Client: What surface does this nanobody cover on its target, a metazoan prefoldin subunit 5-like protein?

Target: MEIDLSTLSFPQLNSIKCQLDQEVQFLASSMSKLKAVQQKFVASKESVTKLSSDCSGKEVMIPLTSSMYVPGRFASSATKVLVDIGTGYFVEKTFDEACAYFDRKIEFLTKQLEEIQVPLIAKSKNRDAVANMIQIRVQQLAAAQAQLKGKN

Starting nanobody: QVQLQESGGGLVQAGGSLKLSCTASGLTFILEGMGWFRQIARKKREFVASIDRADDITNYLDSVKGRFIISRDDAKNTLYLQMNSLKPEDTAVYYCAARIVFGRFDDPEDYDYWGQGTQVTVSS

The two are predicted to dock like this:
């Protein structure tokens, strides 16, 4: 930003601060929403991974009597999941396909969050600078008014 | 925060083609997806086409599939809808829409920003 804040009037400074406040709030809210969505995709991926691991043909000992066991396995029939792709349409995917889908969404959201952070920091710094200039002008006005009252 | 502006509507004869454009401005890098909706007077907005930004997955209303093509140009922040083999029932006001978060691609309530609309009229 190349505007010299010291040349602006109080109304101009207040207008800029209000706009920056709104922009900062919007970016922060958007970041919060995107983080929440990303966490849902992370949780979904973790659930598929756990289900795949738990059902992946693990051997167990099934008791026949109190002193005799036979090897058994979990059923491996759960090889696919339904993934909501919007509008309530669910698409059947293998565990690997579902994880790849969630990874693509997670990676995209990571990039979006990084891209939001840059202007959020810059606009927050600009807002703080404008707020400081407003405070300086208020202090200068108060000092000038106190001197005029002292002259009477 | 995000402004959408449609252009490219007009009058065309049945069987003709139009290409709609929607230019996005403001804080556009936060958009997760975009789409086109259309509205005939006194009816609710109807989904036409959508495109997800993350993986370029597209979805279409069944009656336009194969005739309409949605696309994006990220460098220009512009969404397009190429409409071919136009029919009189395609006559409507077409709206560009955008969303910040993942949601239902065909539900207008999941879209955060809307353009003013552009009229498309297909004469028989």
């Amino acid at each position: 930003m190349e505007i010299d804040l010291s040349t602006l009037s109080f109304p101009q400074l207040n207008s800029i601060k209000c706009q920056l406040d709104q922009e900062v709030q919007f970016l922060a809210s958007s970041m919060s929403k995107l983080k929440a969505v990303q966490q849902k995709f992370v949780a979904s991926k973790e659930s598929v991974t756990k289900l795949s691991s738990d059902c992946s043909g693990k051997e167990v000992m099934i008791p026949l009597t109190s002193s005799m066991y036979v090897p058994g396995r979990f059923a491996s029939s759960a090889t696919k999941v339904l993934v909501d792709i919007g509008t309530g349409y669910f698409v059947e995917k293998t565990f690997d396909e579902a994880c790849a889908y969630f990874d693509r969404k997670i990676e995209f959201l990571t990039k979006q969050l990084e891209e939001i952070q840059v202007p959020l920091i810059a606009k927050s710094k600009n807002r703080d600078a404008v707020a400081n200039m407003i405070q300086i002008r208020v202090q200068q006005l108060a000092a000038a008014q106190a001197q005029l009252k002292g002259k009477n | 925060q995000v402004q959408l502006q449609e252009s490219g509507g007009g009058l065309v004869q049945a069987g003709g083609s139009l290409k709609l454009s929607c230019t996005a401005s403001g804080l556009t890098f936060i958009l997760e997806g975009m789409g086109w909706f259309r509205q005939i007077a006194r009816k609710k907005r109807e989904f036409v086409a959508s495109i997800d930004r993350a993986d370029d997955i597209t979805n279409y209303l069944d009656s336009v599939k194969g005739r309409f093509i949605i696309s994006r140009d990220d460098a220009k922040n512009t969404l397009y809808l190429q409409m071919n083999s136009l029919k009189p029932e395609d006559t409507a006001v077409y709206y560009c829409a955008a969303r910040i978060v993942f949601g239902r691609f065909d539900d207008p309530e999941d879209y955060d920003y809307w353009g003013q609309g552009t009229q498309v009229t297909v004469s028989s």

Consultant: Mainly a helical face bearing the target's Phe26, Val37, Lys105 and Phe108, plus a loop around its Thr87. Structures and binding effects here, however plausible, are computed rather than measured. Numbering is sequential along each chain, not an antibody scheme. Each variant is compared with the template, the best design so far.

Client: Binder Arg53, in CDR2, rests on target Phe108. With R53M, is binding tightened or loosened?

Consultant: Tightened, the prediction says, so this becomes the template. Methionine keeps that contact, and an uncharged chain may sit better near the target's lysines.

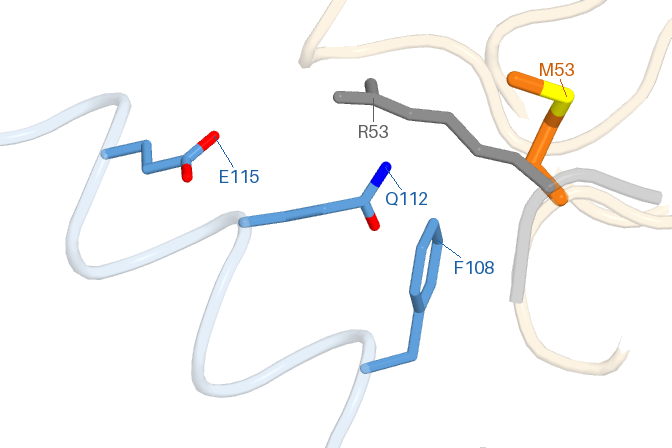
R53M beside target Phe108, Gln112 and Glu115, with the old side chain gray, the new orange and the target blue. In every panel, a dashed line is a polar contact in that particular model; the discussion ignores those that don't recur across predictions.

Client: Binder Asp52 forms a salt bridge with target Lys105, while Phe102 in CDR3 contacts target Val37, Phe41, Lys105 and Leu109. Is D52A+F102L an improvement or a regression?

Consultant: A large predicted regression, with no reliable placement. A charge and a ring vanish together, so either could matter.

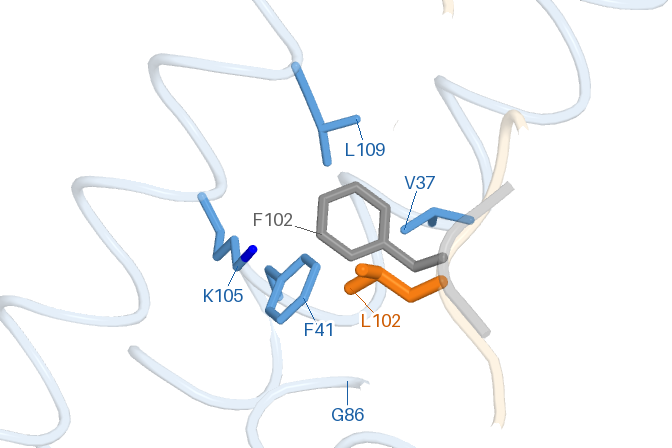
F102L with target Val37, Phe41, Lys105 and Leu109.

Client: In CDR1, binder Ile30 touches target Phe26 and Ile116, its backbone hydrogen-bonding to Gln112. Could you tell me whether I30A loses or gains affinity?

Consultant: It loses much of its predicted affinity, and the pose becomes uncertain. Alanine probably gives up hydrophobic contact while offering nothing in exchange.

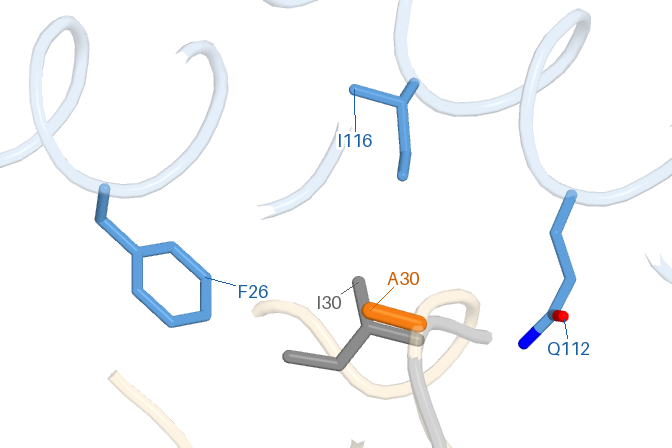
I30A with target Phe26, Gln112 and Ile116.

Client: Binder Ala54 lies against target Phe108, and binder Arg104 hydrogen-bonds to the target backbone at Gly86 and Thr87. Tell me whether A54F+R104P affects binding.

Consultant: It seems to: modelled binding weakens sharply, leaving no dependable pose. Phenylalanine may crowd the helix, and proline lacks a backbone hydrogen to donate.

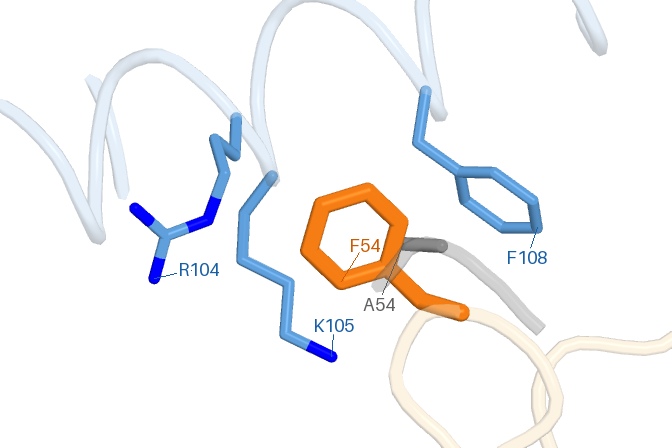
A54F with target Arg104, Lys105 and Phe108.

Client: Binder Phe29 touches target Glu115 and Ile116, its backbone bonding to Gln112. With F29Y+F102P+R104S, which also alters the binder's contacts at target Phe41 and Thr87, is binding tighter or looser?

Consultant: Far looser in the prediction, without a trustworthy pose. Proline removes a ring and constrains CDR3, but the swaps can't be judged separately.

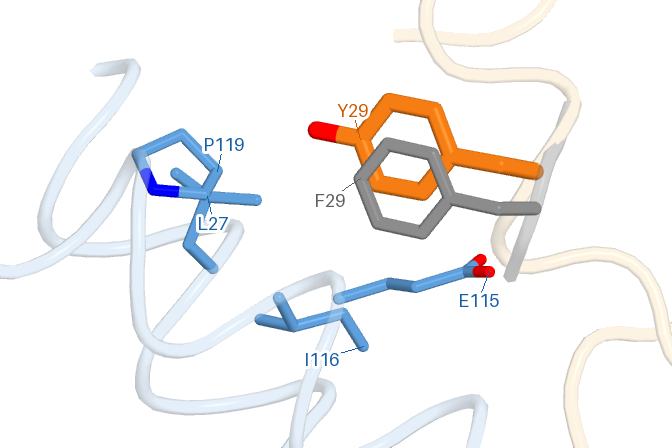
F29Y with target Leu27, Glu115, Ile116 and Pro119.

Client: Binder Leu27 touches target Phe26. Is L27R+D52E+R104Y, which also changes the partners of target Lys105 and Thr87, an improvement or a regression?

Consultant: A steep computed regression, with no convincing placement. Charge beside an aromatic ring, a longer acid or a bulky tyrosine might each contribute.

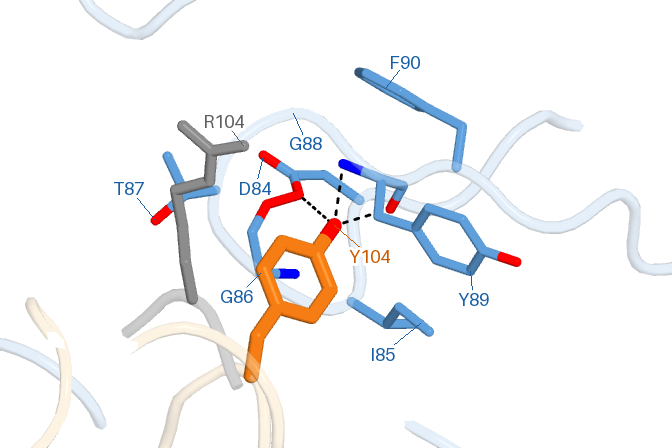
R104Y with the target stretch from Asp84 to Phe90.

Client: Does A54Y alone, replacing the methyl against target Phe108, lose or gain affinity?

Consultant: It is predicted to lose heavily, and no clear pose emerges. This isolates the position: there is probably too little room for a ring.

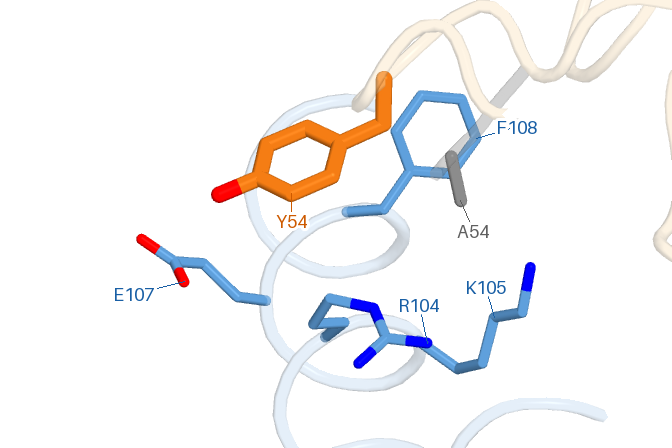
A54Y with target Arg104, Lys105, Glu107 and Phe108.

Client: Binder Tyr113 grazes target Phe26, and binder Arg104 holds the Gly86–Thr87 loop. Does R104S+Y113L affect binding?

Consultant: It seems to: predicted binding weakens. Serine still bonds to target Thr87 but lets go of Gly86, and leucine finds no lasting partner. Either loss could explain it.

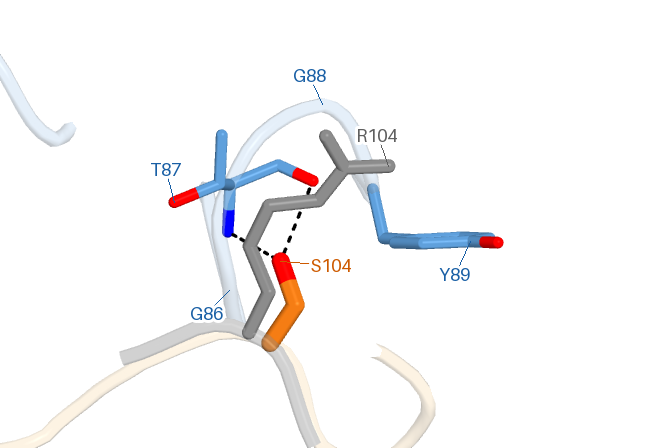
R104S with target Gly86, Thr87, Gly88 and Tyr89.

Client: With F29L, replacing the ring on target Glu115 and Ile116, is binding tightened or loosened?

Consultant: Loosened, by the look of the model. Leucine keeps target Glu115 and Gln112 but misses Ile116, and binder Ile30 and Val101 also shed contacts. The ring's reach probably helps seat CDR1.

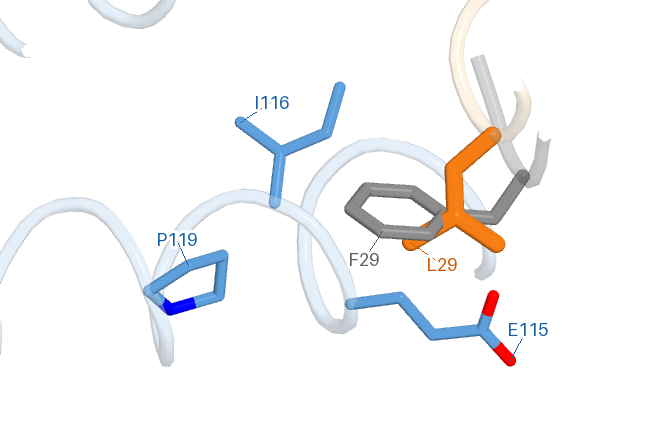
F29L with target Glu115, Ile116 and Pro119.

Client: Binder Ile30 sits on target Phe26 and Ile116, and binder Phe102 on Val37 and Phe41. Is I30S+F102Y an improvement or a regression?

Consultant: A predicted improvement, and the new template. Binder Ser30 now touches target Phe108, hydrogen-bonds to Glu115 and keeps the backbone bond to Gln112. Binder Tyr102 retains target Val37 and Phe41 and bonds to Gly86's backbone. CDR1 rearranges, with binder Glu32 reaching target Lys105. Both new hydroxyls seem to find partners, though neither swap earns the credit alone.

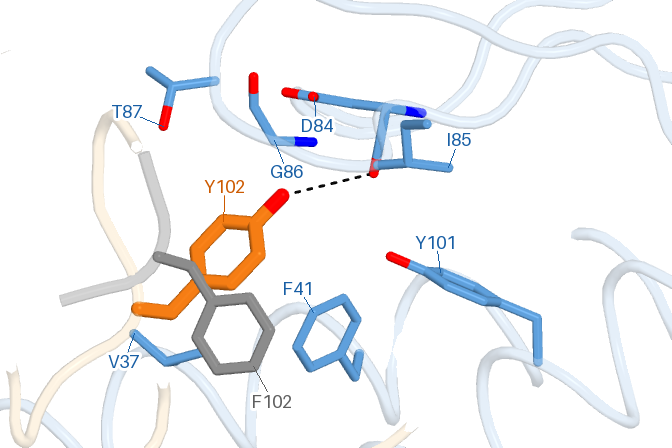
F102Y with target Val37, Phe41, Asp84 and Gly86.

Client: Binder Phe105 leans on target Tyr89. Could you say whether F105N loses or gains affinity?

Consultant: It suffers a large predicted loss, and its placement is doubtful. A small polar amide presumably cannot replace contact between aromatic rings.

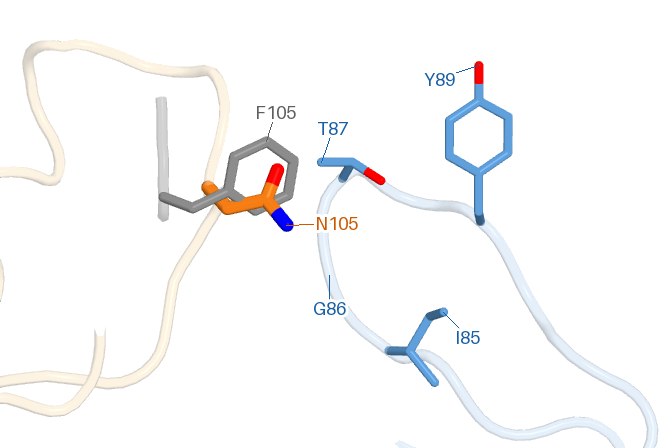
F105N with target Ile85, Gly86, Thr87 and Tyr89.

Client: Binder Leu31 brushes target Phe108 and Gln112, Glu32 pairs with target Lys105, and Ile100 touches target Phe26 and bonds to Gln112. Does L31I+E32D+I100L affect binding?

Consultant: It seems to: computed binding improves, making this the template. Binder Leu100 keeps its contacts and adds target Ser30, while binder Ile31 stays marginal and Asp32 drops the salt bridge. Leucine may fit the helix better, but that swap isn't isolated.

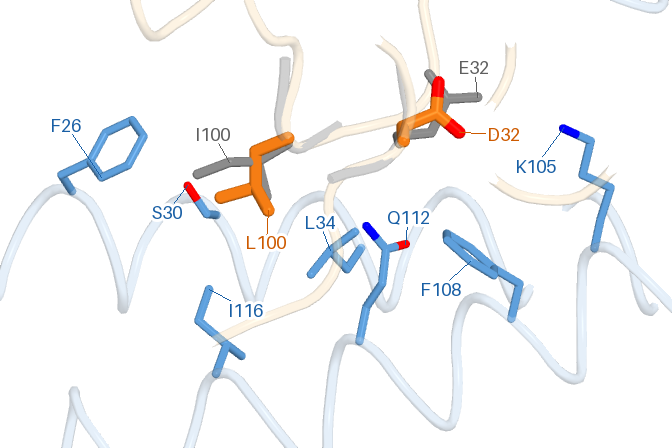
I100L and E32D with target Phe26, Ser30, Lys105 and Gln112.

Client: Binder Asp32 skims target Lys105, Ala54 meets target Phe108, and Phe105 meets target Tyr89. With D32K+A54M+F105H, is binding tightened or loosened?

Consultant: Greatly loosened in the model, with no credible pose. Like charges, crowding and a more polar ring are all possible causes.

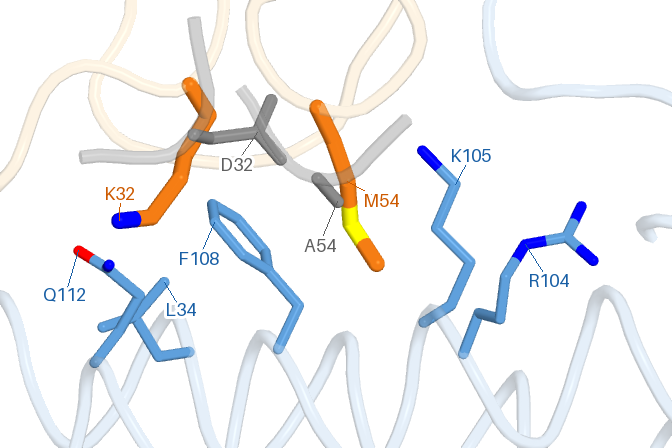
D32K and A54M with target Arg104, Lys105, Phe108 and Gln112.

Client: Binder Val101 nestles among target Ser30, Lys33 and Leu34, while binder Ile31 and Ala54 border target Phe108. Is I31F+A54K+V101W an improvement or a regression?

Consultant: A severe predicted regression, with the pose unresolved. Every swap adds bulk, so crowding is plausible.

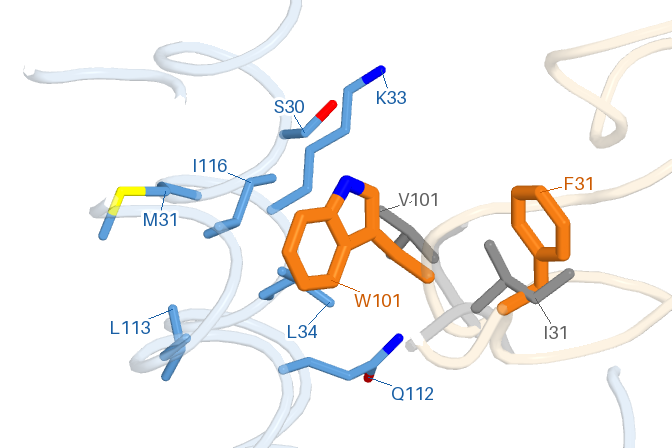
V101W and I31F, laid onto the earlier design's pose, with target Ser30, Lys33, Leu34 and Gln112.

Client: Binder Tyr102 contacts target Val37, Phe41 and Ile85 and bonds to the backbone of Asp84 and Gly86. Does Y102G lose or gain affinity?

Consultant: It loses predicted affinity. Glycine makes no stable contact, and binder Leu100 reaching target Ile116 apparently doesn't compensate. Tyrosine likely helps by bridging helix and strand.

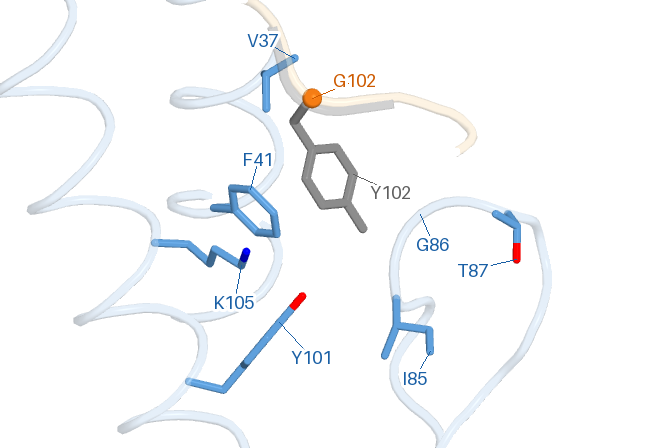
Y102G with target Val37, Phe41, Ile85 and Gly86.

Client: Binder Ser30 hydrogen-bonds to target Gln112 and Glu115, and binder Asp106 to target Tyr89. Tell me whether S30T+D106N affects binding.

Consultant: It doesn't appear to in the prediction, so the template stays. Threonine preserves the hydroxyl and the bonds. Asparagine leaves target Tyr89, while binder Asp55 gains a salt bridge to target Lys105, perhaps offsetting that.

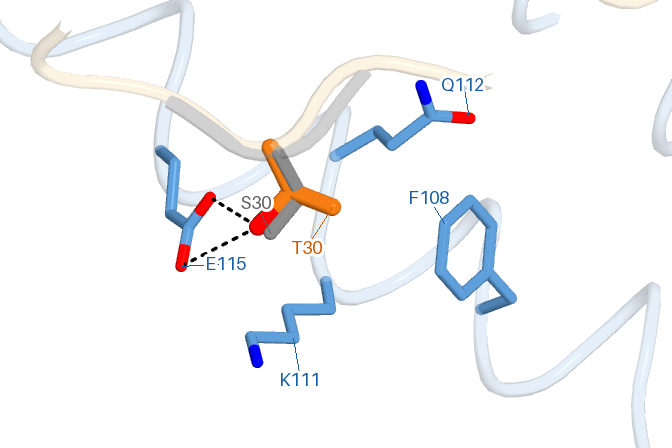
S30T with target Phe108, Lys111, Gln112 and Glu115.

Client: With D52V+D106S, replacing the acids that hold target Lys105 and Tyr89, is binding tightened or loosened?

Consultant: Seemingly neither, as computed, and the template stands. Valine only skims the lysine and serine has no regular partner. Both bonds look dispensable here, perhaps because water competes for them.

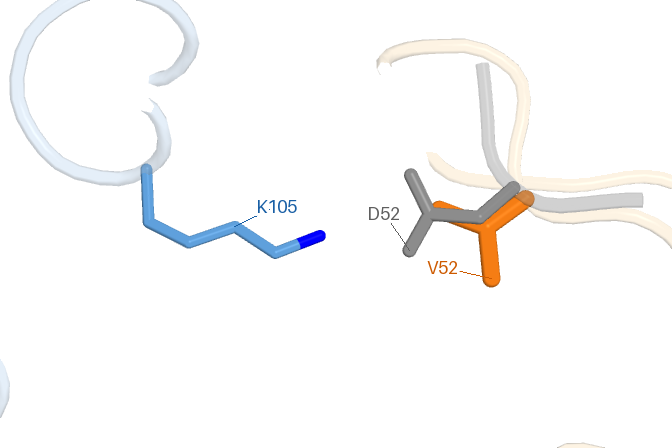
D52V with target Lys105.

Client: Binder Thr28 grazes target Glu115 and Pro119, Phe29 covers target Leu27, Glu115, Ile116 and Pro119, and Asp32 skims target Lys105. Is T28S+F29L+D32G an improvement or a regression?

Consultant: A predicted regression. Leucine misses target Leu27, serine drifts out of contact and glycine loses target Lys105. Binder Ser30, Leu100 and Tyr102 also shed contacts, though Asp55 picks up that lysine. The result echoes F29L alone, but the other swaps may contribute.

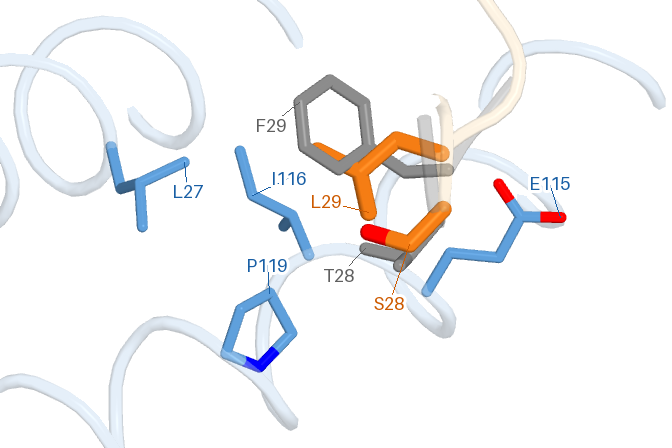
F29L and T28S with target Leu27, Glu115, Ile116 and Pro119.

Client: Which design comes out best?

Consultant: The one carrying I30S+L31I+E32D+R53M+I100L+F102Y, predicted to bind far better than the start, with a confidently modelled interface.

Final nanobody: QVQLQESGGGLVQAGGSLKLSCTASGLTFSIDGMGWFRQIARKKREFVASIDMADDITNYLDSVKGRFIISRDDAKNTLYLQMNSLKPEDTAVYYCAARLVYGRFDDPEDYDYWGQGTQVTVSS

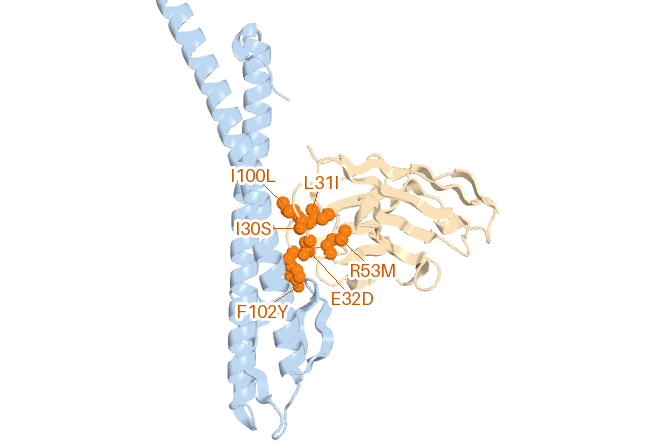
The final complex, target pale blue and binder pale orange, with side chains that differ from the start as orange spheres.

Client: So what does this target want from a binder?

Consultant: The predictions favor aromatic rings at binder position 29, against target Leu27 and Ile116; at 102, with a hydroxyl for the backbone near target Gly86; and at 105, against target Tyr89. They favor small Ala54 and uncharged Met53 in CDR2 and, alongside Tyr102, serine or threonine at 30 for target Glu115. Binder Leu100 and Val101 supply aliphatic contact along the target's Phe26 helix, and binder Arg104 holds the Thr87 loop, though none is tested alone. The acids at binder 52 and 106 look negotiable. The predictions argue against bulk at 54, alanine at 30, and giving up the rings at 29, 102 or 105.